Minibinder variants against a DUF982 domain-containing protein

This site on a DUF982 domain-containing protein from Hyphomicrobiales mixes small hydrophobic strand residues, aromatic rings and charges of both signs. A binder has to cover the nonpolar surface while leaving polar groups with either water or a partner. All structures and binding effects here are computed predictions, however plausible, and none is measured.

Target sequence: MSKQVIEFGGEAVGVVVPDEDRFKFLAVKYHVWDLDAKRFGSADEARAAIRQLLAHQAVQARRQGHSAAA

Starting 75-residue minibinder: SLAALSRAQLIALARVPLRLMAERVRRDPPPGAAERTLREKERAAAEDPRAFVETFLLVPPDEPEVQAELRRLNQ

Predicted starting complex, target first:
Amino acid sequence: MSKQVIEFGGEAVGVVVPDEDRFKFLAVKYHVWDLDAKRFGSADEARAAIRQLLAHQAVQARRQGHSAAA
Amino acid sequence: SLAALSRAQLIALARVPLRLMAERVRRDPPPGAAERTLREKERAAAEDPRAFVETFLLVPPDEPEVQAELRRLNQ
Repeated sequence: MSKQVIEFGGEAVGVVVPDEDRFKFLAVKYHVWDLDAKRFGSADEARAAIRQLLAHQAVQARRQGHSAAA
Repeated sequence: SLAALSRAQLIALARVPLRLMAERVRRDPPPGAAERTLREKERAAAEDPRAFVETFLLVPPDEPEVQAELRRLNQ
């Protein structure tokens, strides 16, 4: 069984490790802590969840910043 | 390198990131389950301090002091 490093935008944010019949995400970077220790059916499912979290954060940042600038 | 460190040295090294993470959560808590996340990381460090510390070599933490200390000891 092996660890897989999870990267987004060329930045490593955490790892997934086998956990019984699933995979557990171990968050390192604070911006992904909300998903720490969550279990997924595969590493690809963990990547999808992290991608959605980061996209949501980017949308919220744009709305706050773009509203102030406009 | 980390391969040369004793278990006691690895436990002591693991406490550096744990302390910094706890200080960050106290000062500026990230959203969600920050206290649960700290407890899980404390458990991981106690269960297997070598694997815990090695994770920070694979994935650099946000705190520069942790990475600097790990690089110094990995020489």

Each trial modifies the incumbent, the best design so far. Substituted residues are always the binder's, and the residues they contact are the target's.

Trial 1 puts leucine in place of Val25, which rests on Trp33, and isoleucine in place of Glu63, which grazes Tyr30. The complex is predicted to hold far less tightly than the starting one. No reliable pose emerges. Leucine may crowd the tryptophan, but neither substitution is tested alone.

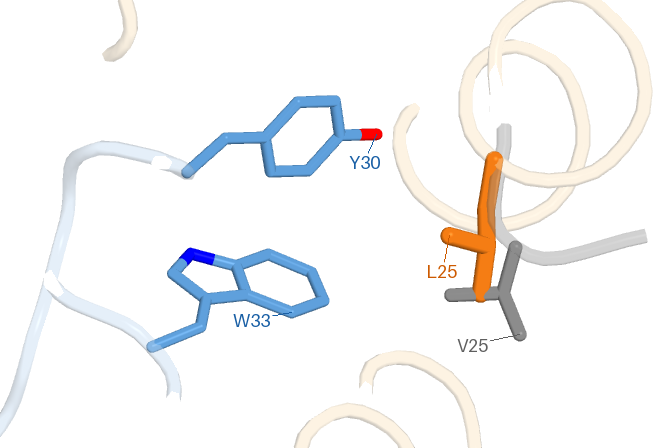
Leucine (orange) in place of Val25 (gray), with target Tyr30 and Trp33 (blue). Dashes in these pictures mark polar contacts in a single prediction; the text counts only contacts that most of the models share.

Trial 2 puts glutamate in place of Arg24, which lies against Tyr30, and leucine in place of Val59, which covers Ala12, Val13, Gly14 and Val28. In silico, affinity declines steeply. The binder's placement becomes uncertain, perhaps through the charge reversal, the extra bulk against the strand, or both.

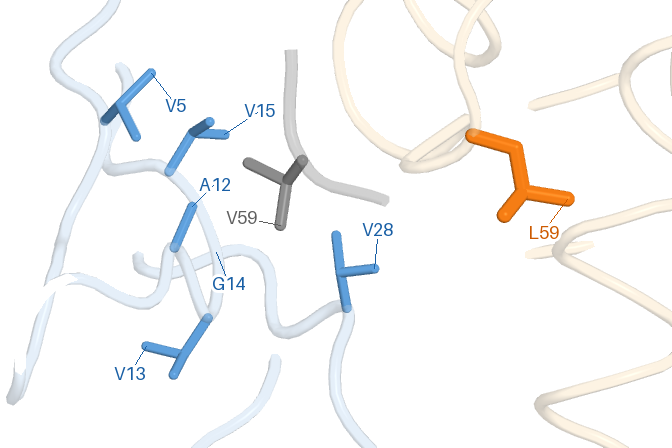
Leucine in place of Val59, overlaid on the incumbent's pose, with target Ala12, Val13, Gly14 and Val28.

Trial 3 puts glutamine in place of Arg24, beside Tyr30, and glycine in place of Thr37, which touches Trp33 and Asp36. Next to the incumbent, the variant is expected to bind far worse. It has no dependable pose. Glycine removes a packing side chain and may loosen the second helix, though the lost arginine could also matter.

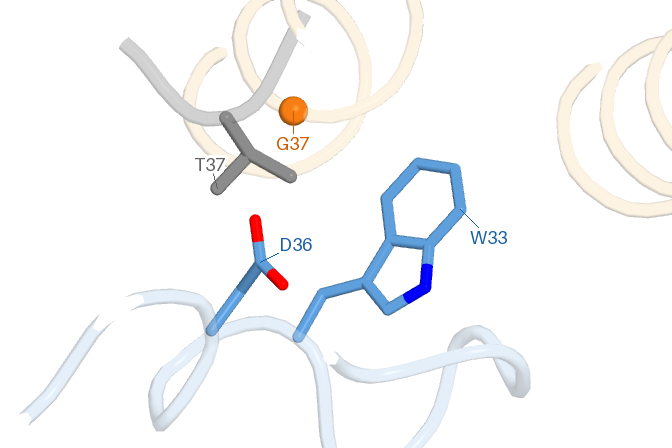
Glycine in place of Thr37, with target Trp33 and Asp36.

Trial 4 puts arginine in place of Glu40, a second-helix residue that only brushes Asp36 and Ala37. For predicted binding, the substitution is beneficial. Arg40 forms a salt bridge with Asp36, hydrogen-bonds to its backbone and leans on Ala37. Replacing a like charge with an opposite one probably outweighs the packing lost elsewhere on target Tyr30 and Trp33. This variant becomes the incumbent.

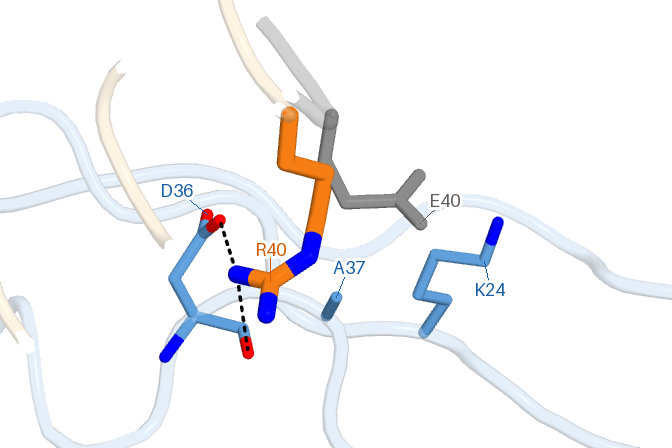
Arginine in place of Glu40, with target Lys24, Asp36 and Ala37.

Trial 5 puts arginine in place of Lys41, which hydrogen-bonds to the Ala27 backbone, lies along Trp33 and pairs with Asp36. The modelled complex binds far less tightly than the incumbent's. No trustworthy pose remains. Since the charge is preserved, this spot probably depends on lysine's reach and compact tip.

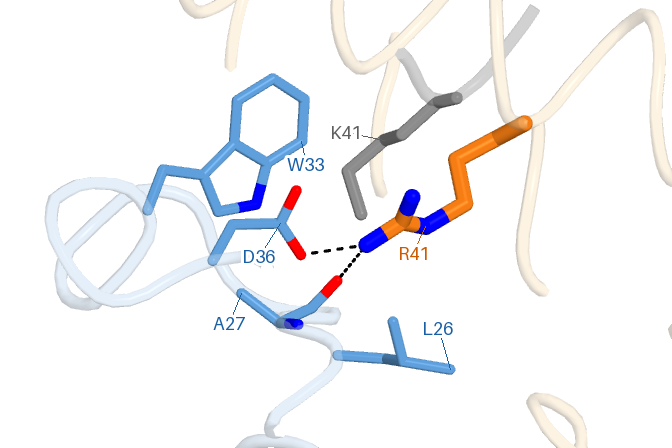
Arginine in place of Lys41, with target Ala27, Trp33 and Asp36.

Trial 6 puts glutamate in place of Ile11, which has no stable target contact, and aspartate in place of loop residue Pro60, whose backbone hydrogen-bonds to Lys29. Computed affinity improves greatly. Asp60 only skims Lys29, while binder Leu38 regains Trp33, Thr55 reaches Leu26, and Val59 exchanges Val5 for Lys29. Charge attraction or a more pliant loop may help, but the contacts do not clearly explain so large a gain. Both substitutions are carried forward.

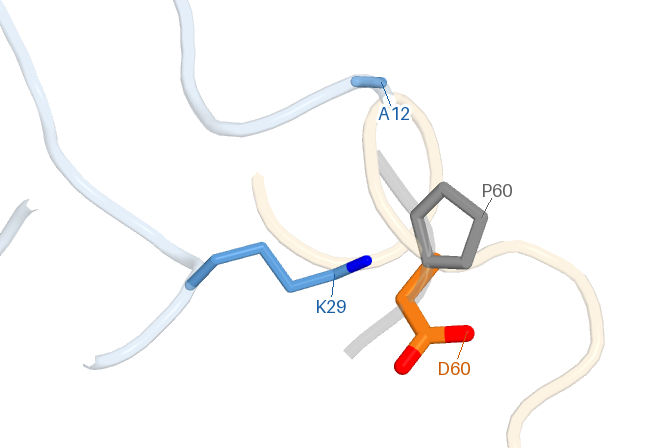
Aspartate in place of Pro60, with target Ala12 and Lys29.

Trial 7 puts isoleucine in place of Thr55, which hydrogen-bonds to Lys3 and touches Val15 and Leu26 from the third helix. Next to the incumbent, the variant is predicted to bind about equally well. Ile55 sits against Lys3 and Val15, so nonpolar contact may offset the missing hydrogen bond. Threonine stays.

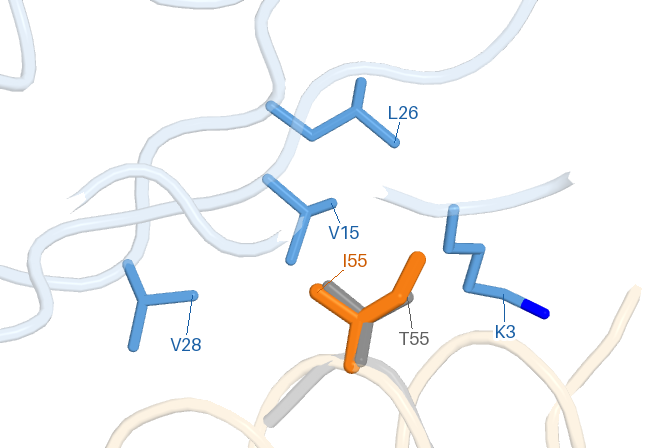
Isoleucine in place of Thr55, with target Lys3, Val15 and Leu26.

Trial 8 puts phenylalanine in place of both Met21, which touches Trp33, and Val59, which spans Ala12 to Gly14, Val28 and Lys29. For modelled binding, the pair is strongly detrimental. Phe21 keeps Trp33, whereas Phe59 trades Val13 and Lys29 for Val5 and Val15, and binder Thr55 loses its contacts. The ring at 59 may displace the third helix, though its effect is not isolated.

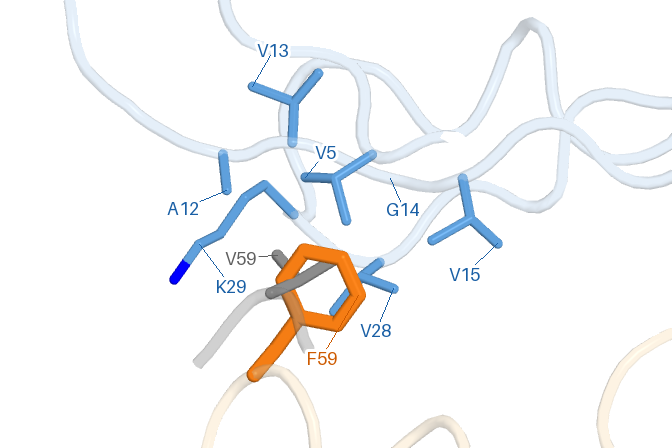
Phenylalanine in place of Val59, with target Val5, Ala12, Gly14, Val15 and Val28.

Trial 9 puts methionine in place of Arg24, tryptophan in place of Asp28, isoleucine in place of Ala34 and alanine in place of Val59. The first three touch Tyr30, Asp28 only faintly. Ala34 also meets Trp33, and Val59 covers the strand patch around Gly14. In silico, affinity falls sharply. Trp28 and Ala59 make backbone hydrogen bonds to Tyr30 and Lys29 respectively, but Ala59 no longer packs against Val13 or Lys29. An underfilled patch is one possible cause among several.

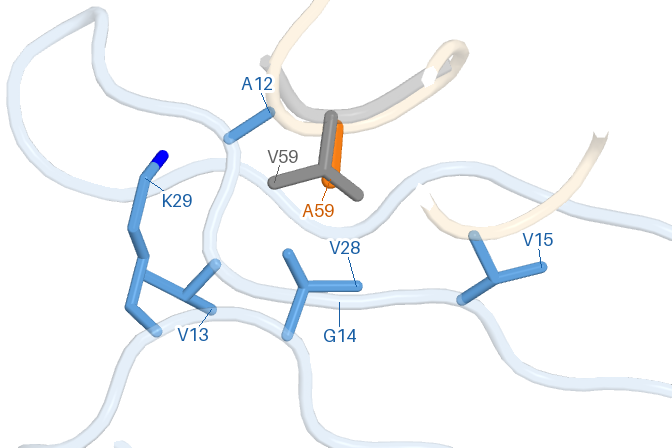
Alanine in place of Val59, with target Ala12, Val13, Gly14, Val28 and Lys29.

Trial 10 puts tyrosine in place of Met21, which meets Trp33 from the first helix. The complex is expected to hold about as tightly as the incumbent's. Tyr21 keeps Trp33 and hydrogen-bonds to the Val28 backbone, while target Tyr30 swaps contact with binder Ala34 for Val25. The new bond may only repay the cost of taking the hydroxyl out of water. Methionine stays.

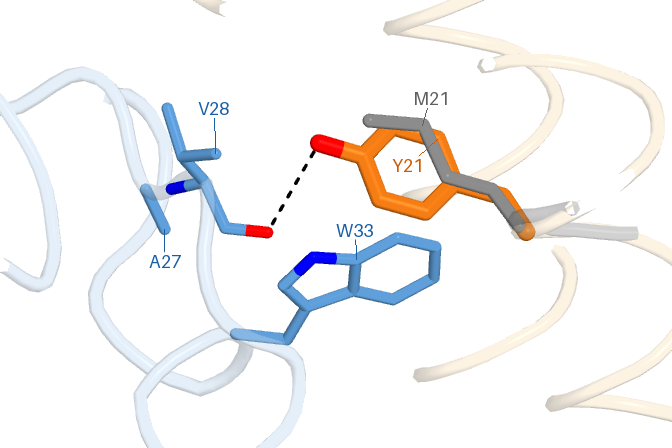
Tyrosine in place of Met21, with target Ala27, Val28 and Trp33.

Trial 11 puts asparagine in place of Asp28, at the edge of Tyr30, methionine in place of both Arg40 and Lys41, the salt-bridge partners of Asp36, and isoleucine in place of Thr55, which bonds to Lys3. Against the incumbent, predicted binding is far worse. The binder cannot be placed with confidence. Since Ile55 alone is neutral, suspicion falls mainly on the lost positive charges, although Asn28 may contribute.

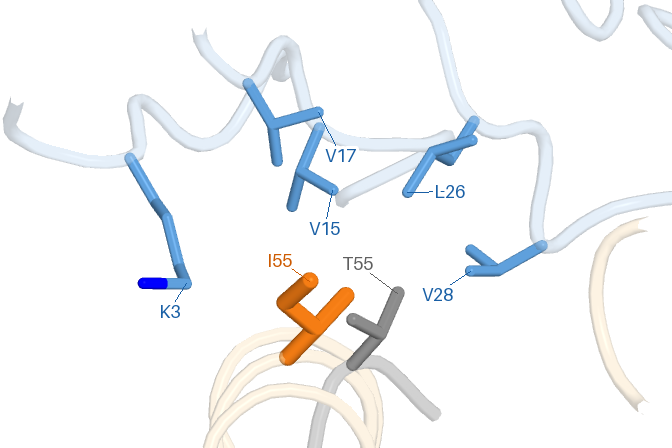
Isoleucine in place of Thr55, with target Lys3, Val15, Val17, Leu26 and Val28.

Trial 12 puts asparagine in place of Ala34, which sits against Tyr30 and Trp33. As far as computed binding goes, this is neutral. Asn34 keeps both contacts and hydrogen-bonds to Tyr30, which binder Val25 also reaches. The bond may be worth little more than those to water that it replaces. The incumbent stands.

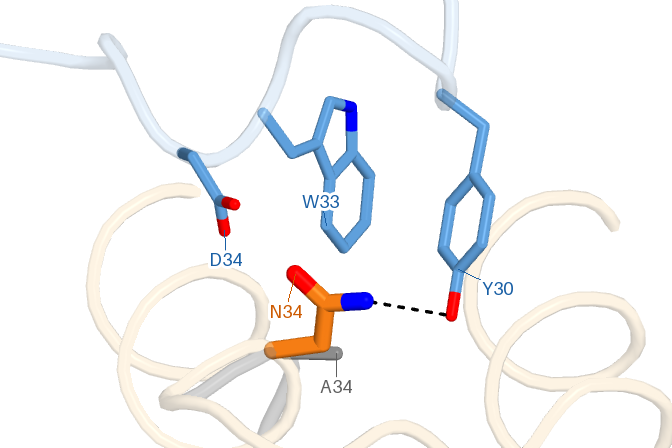
Asparagine in place of binder Ala34, with target Tyr30, Trp33 and Asp34.

Trial 13 puts arginine in place of Met21, valine in place of Thr37, and leucine in place of both Asp28 and Ala51. Met21 and Thr37 contact Trp33, Thr37 also meets Asp36, and Asp28 and Ala51 graze Tyr30 and Lys3 respectively. The modelled complex binds much less tightly. With no convincing pose, contacts cannot identify the cause.

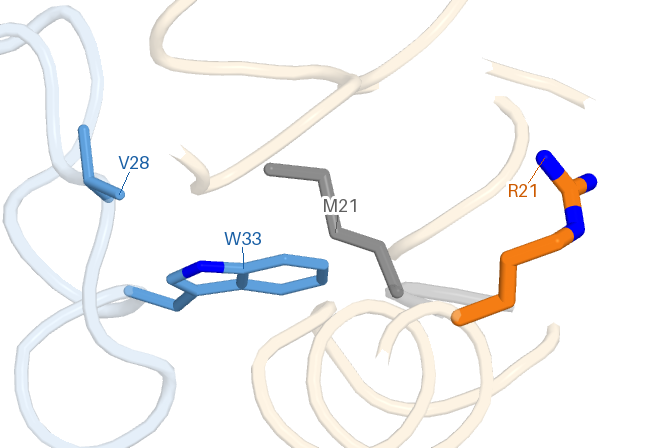
Arginine in place of Met21, overlaid on the incumbent's pose, with target Val28 and Trp33.

Trial 14 puts valine in place of Thr55, the neighbour of Lys3, Val15 and Leu26. In silico, affinity is on par with the incumbent's. Val55 touches all three without the hydrogen bond, suggesting, as isoleucine does, that a branched shape suffices here. Threonine is kept.

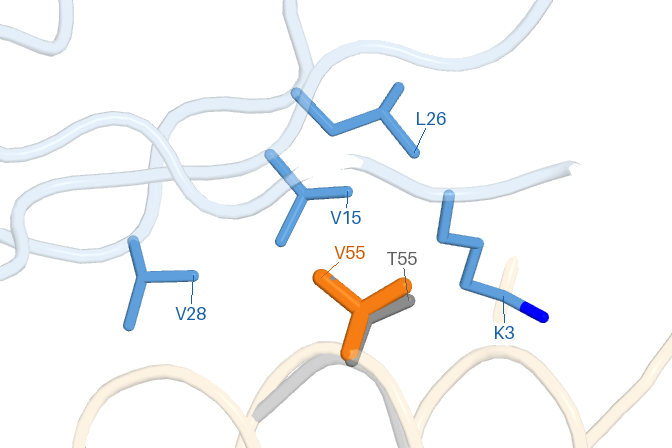
Valine in place of Thr55, with target Lys3, Val15 and Leu26.

Trial 15 puts proline in place of Asp28, a loop residue in marginal contact with Tyr30. Next to the incumbent, the variant is predicted to bind far worse. Pro28 makes no lasting target contact. So small a contact loss hardly explains the result, and proline may instead distort the loop between the first two helices.

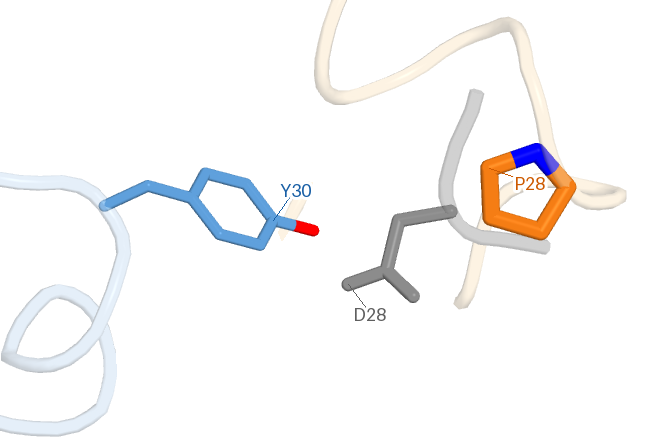
Proline in place of Asp28, with target Tyr30.

Trial 16 puts asparagine in place of Pro30, serine in place of Ala34, arginine in place of Glu35 and aspartate in place of Ala51. In the incumbent, Pro30 and Glu35 lack persistent target contacts, Ala34 touches Tyr30 and Trp33, and Ala51 just reaches Lys3. For predicted binding, the set is beneficial. Asp51 forms a salt bridge with Lys3 and Ser34 hydrogen-bonds to Tyr30, while Asn30 and Arg35 stay off the interface. Binder Val25 gains Tyr30, and Thr55 loses Leu26. The salt bridge is a plausible contributor, given that Asn34's similar hydrogen bond brings no gain, but no substitution is isolated. All four are kept.

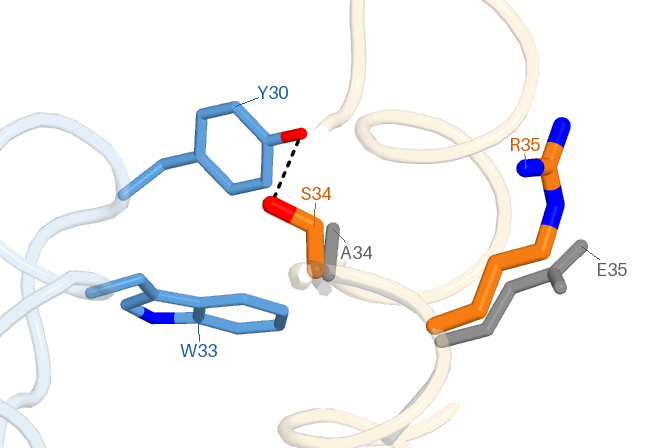
Serine in place of Ala34 and arginine in place of Glu35, with target Tyr30 and Trp33.

The best design overall combines the substitutions of trials 4, 6 and 16. It has a confidently modelled interface and is predicted to bind far better than the start.

Final sequence: SLAALSRAQLEALARVPLRLMAERVRRDPNPGASRRTLRRKERAAAEDPRDFVETFLLVDPDEPEVQAELRRLNQ

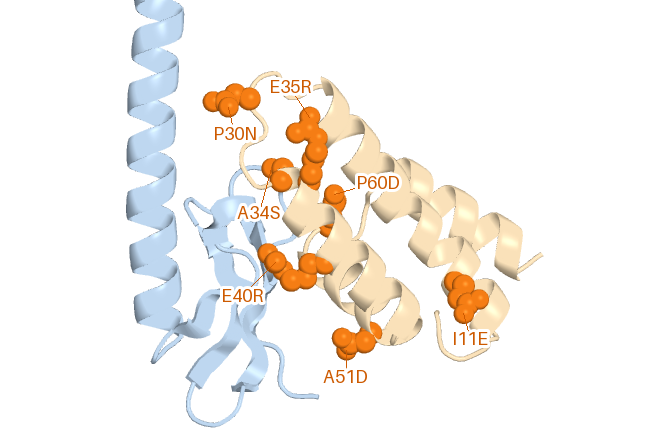
The final complex, with the target pale blue, the binder pale orange and side chains that differ from the start as orange spheres.

The predictions favor a binder that surrounds target Tyr30 and Trp33, here with Met21, Arg24, Val25, Asp28, Ser34, Thr37 and Leu38. Tyrosine is tolerated at binder position 21, as are alanine and asparagine at 34. On the strand patch, they favor valine at 59 and a branched threonine, valine or isoleucine at 55, with binder Phe56 and Leu58 covering target Val28 and Val5. They also favor complementary charges: Arg40 and specifically Lys41 facing target Asp36, Asp51 facing target Lys3, and Asp60 near target Lys29.

The clearest things to avoid are arginine at 41 and proline at 28. Resizing Val59, replacing Arg24 or Thr37, and removing the charges at 40 and 41 also look unfavorable, though those predictions come only from combined substitutions.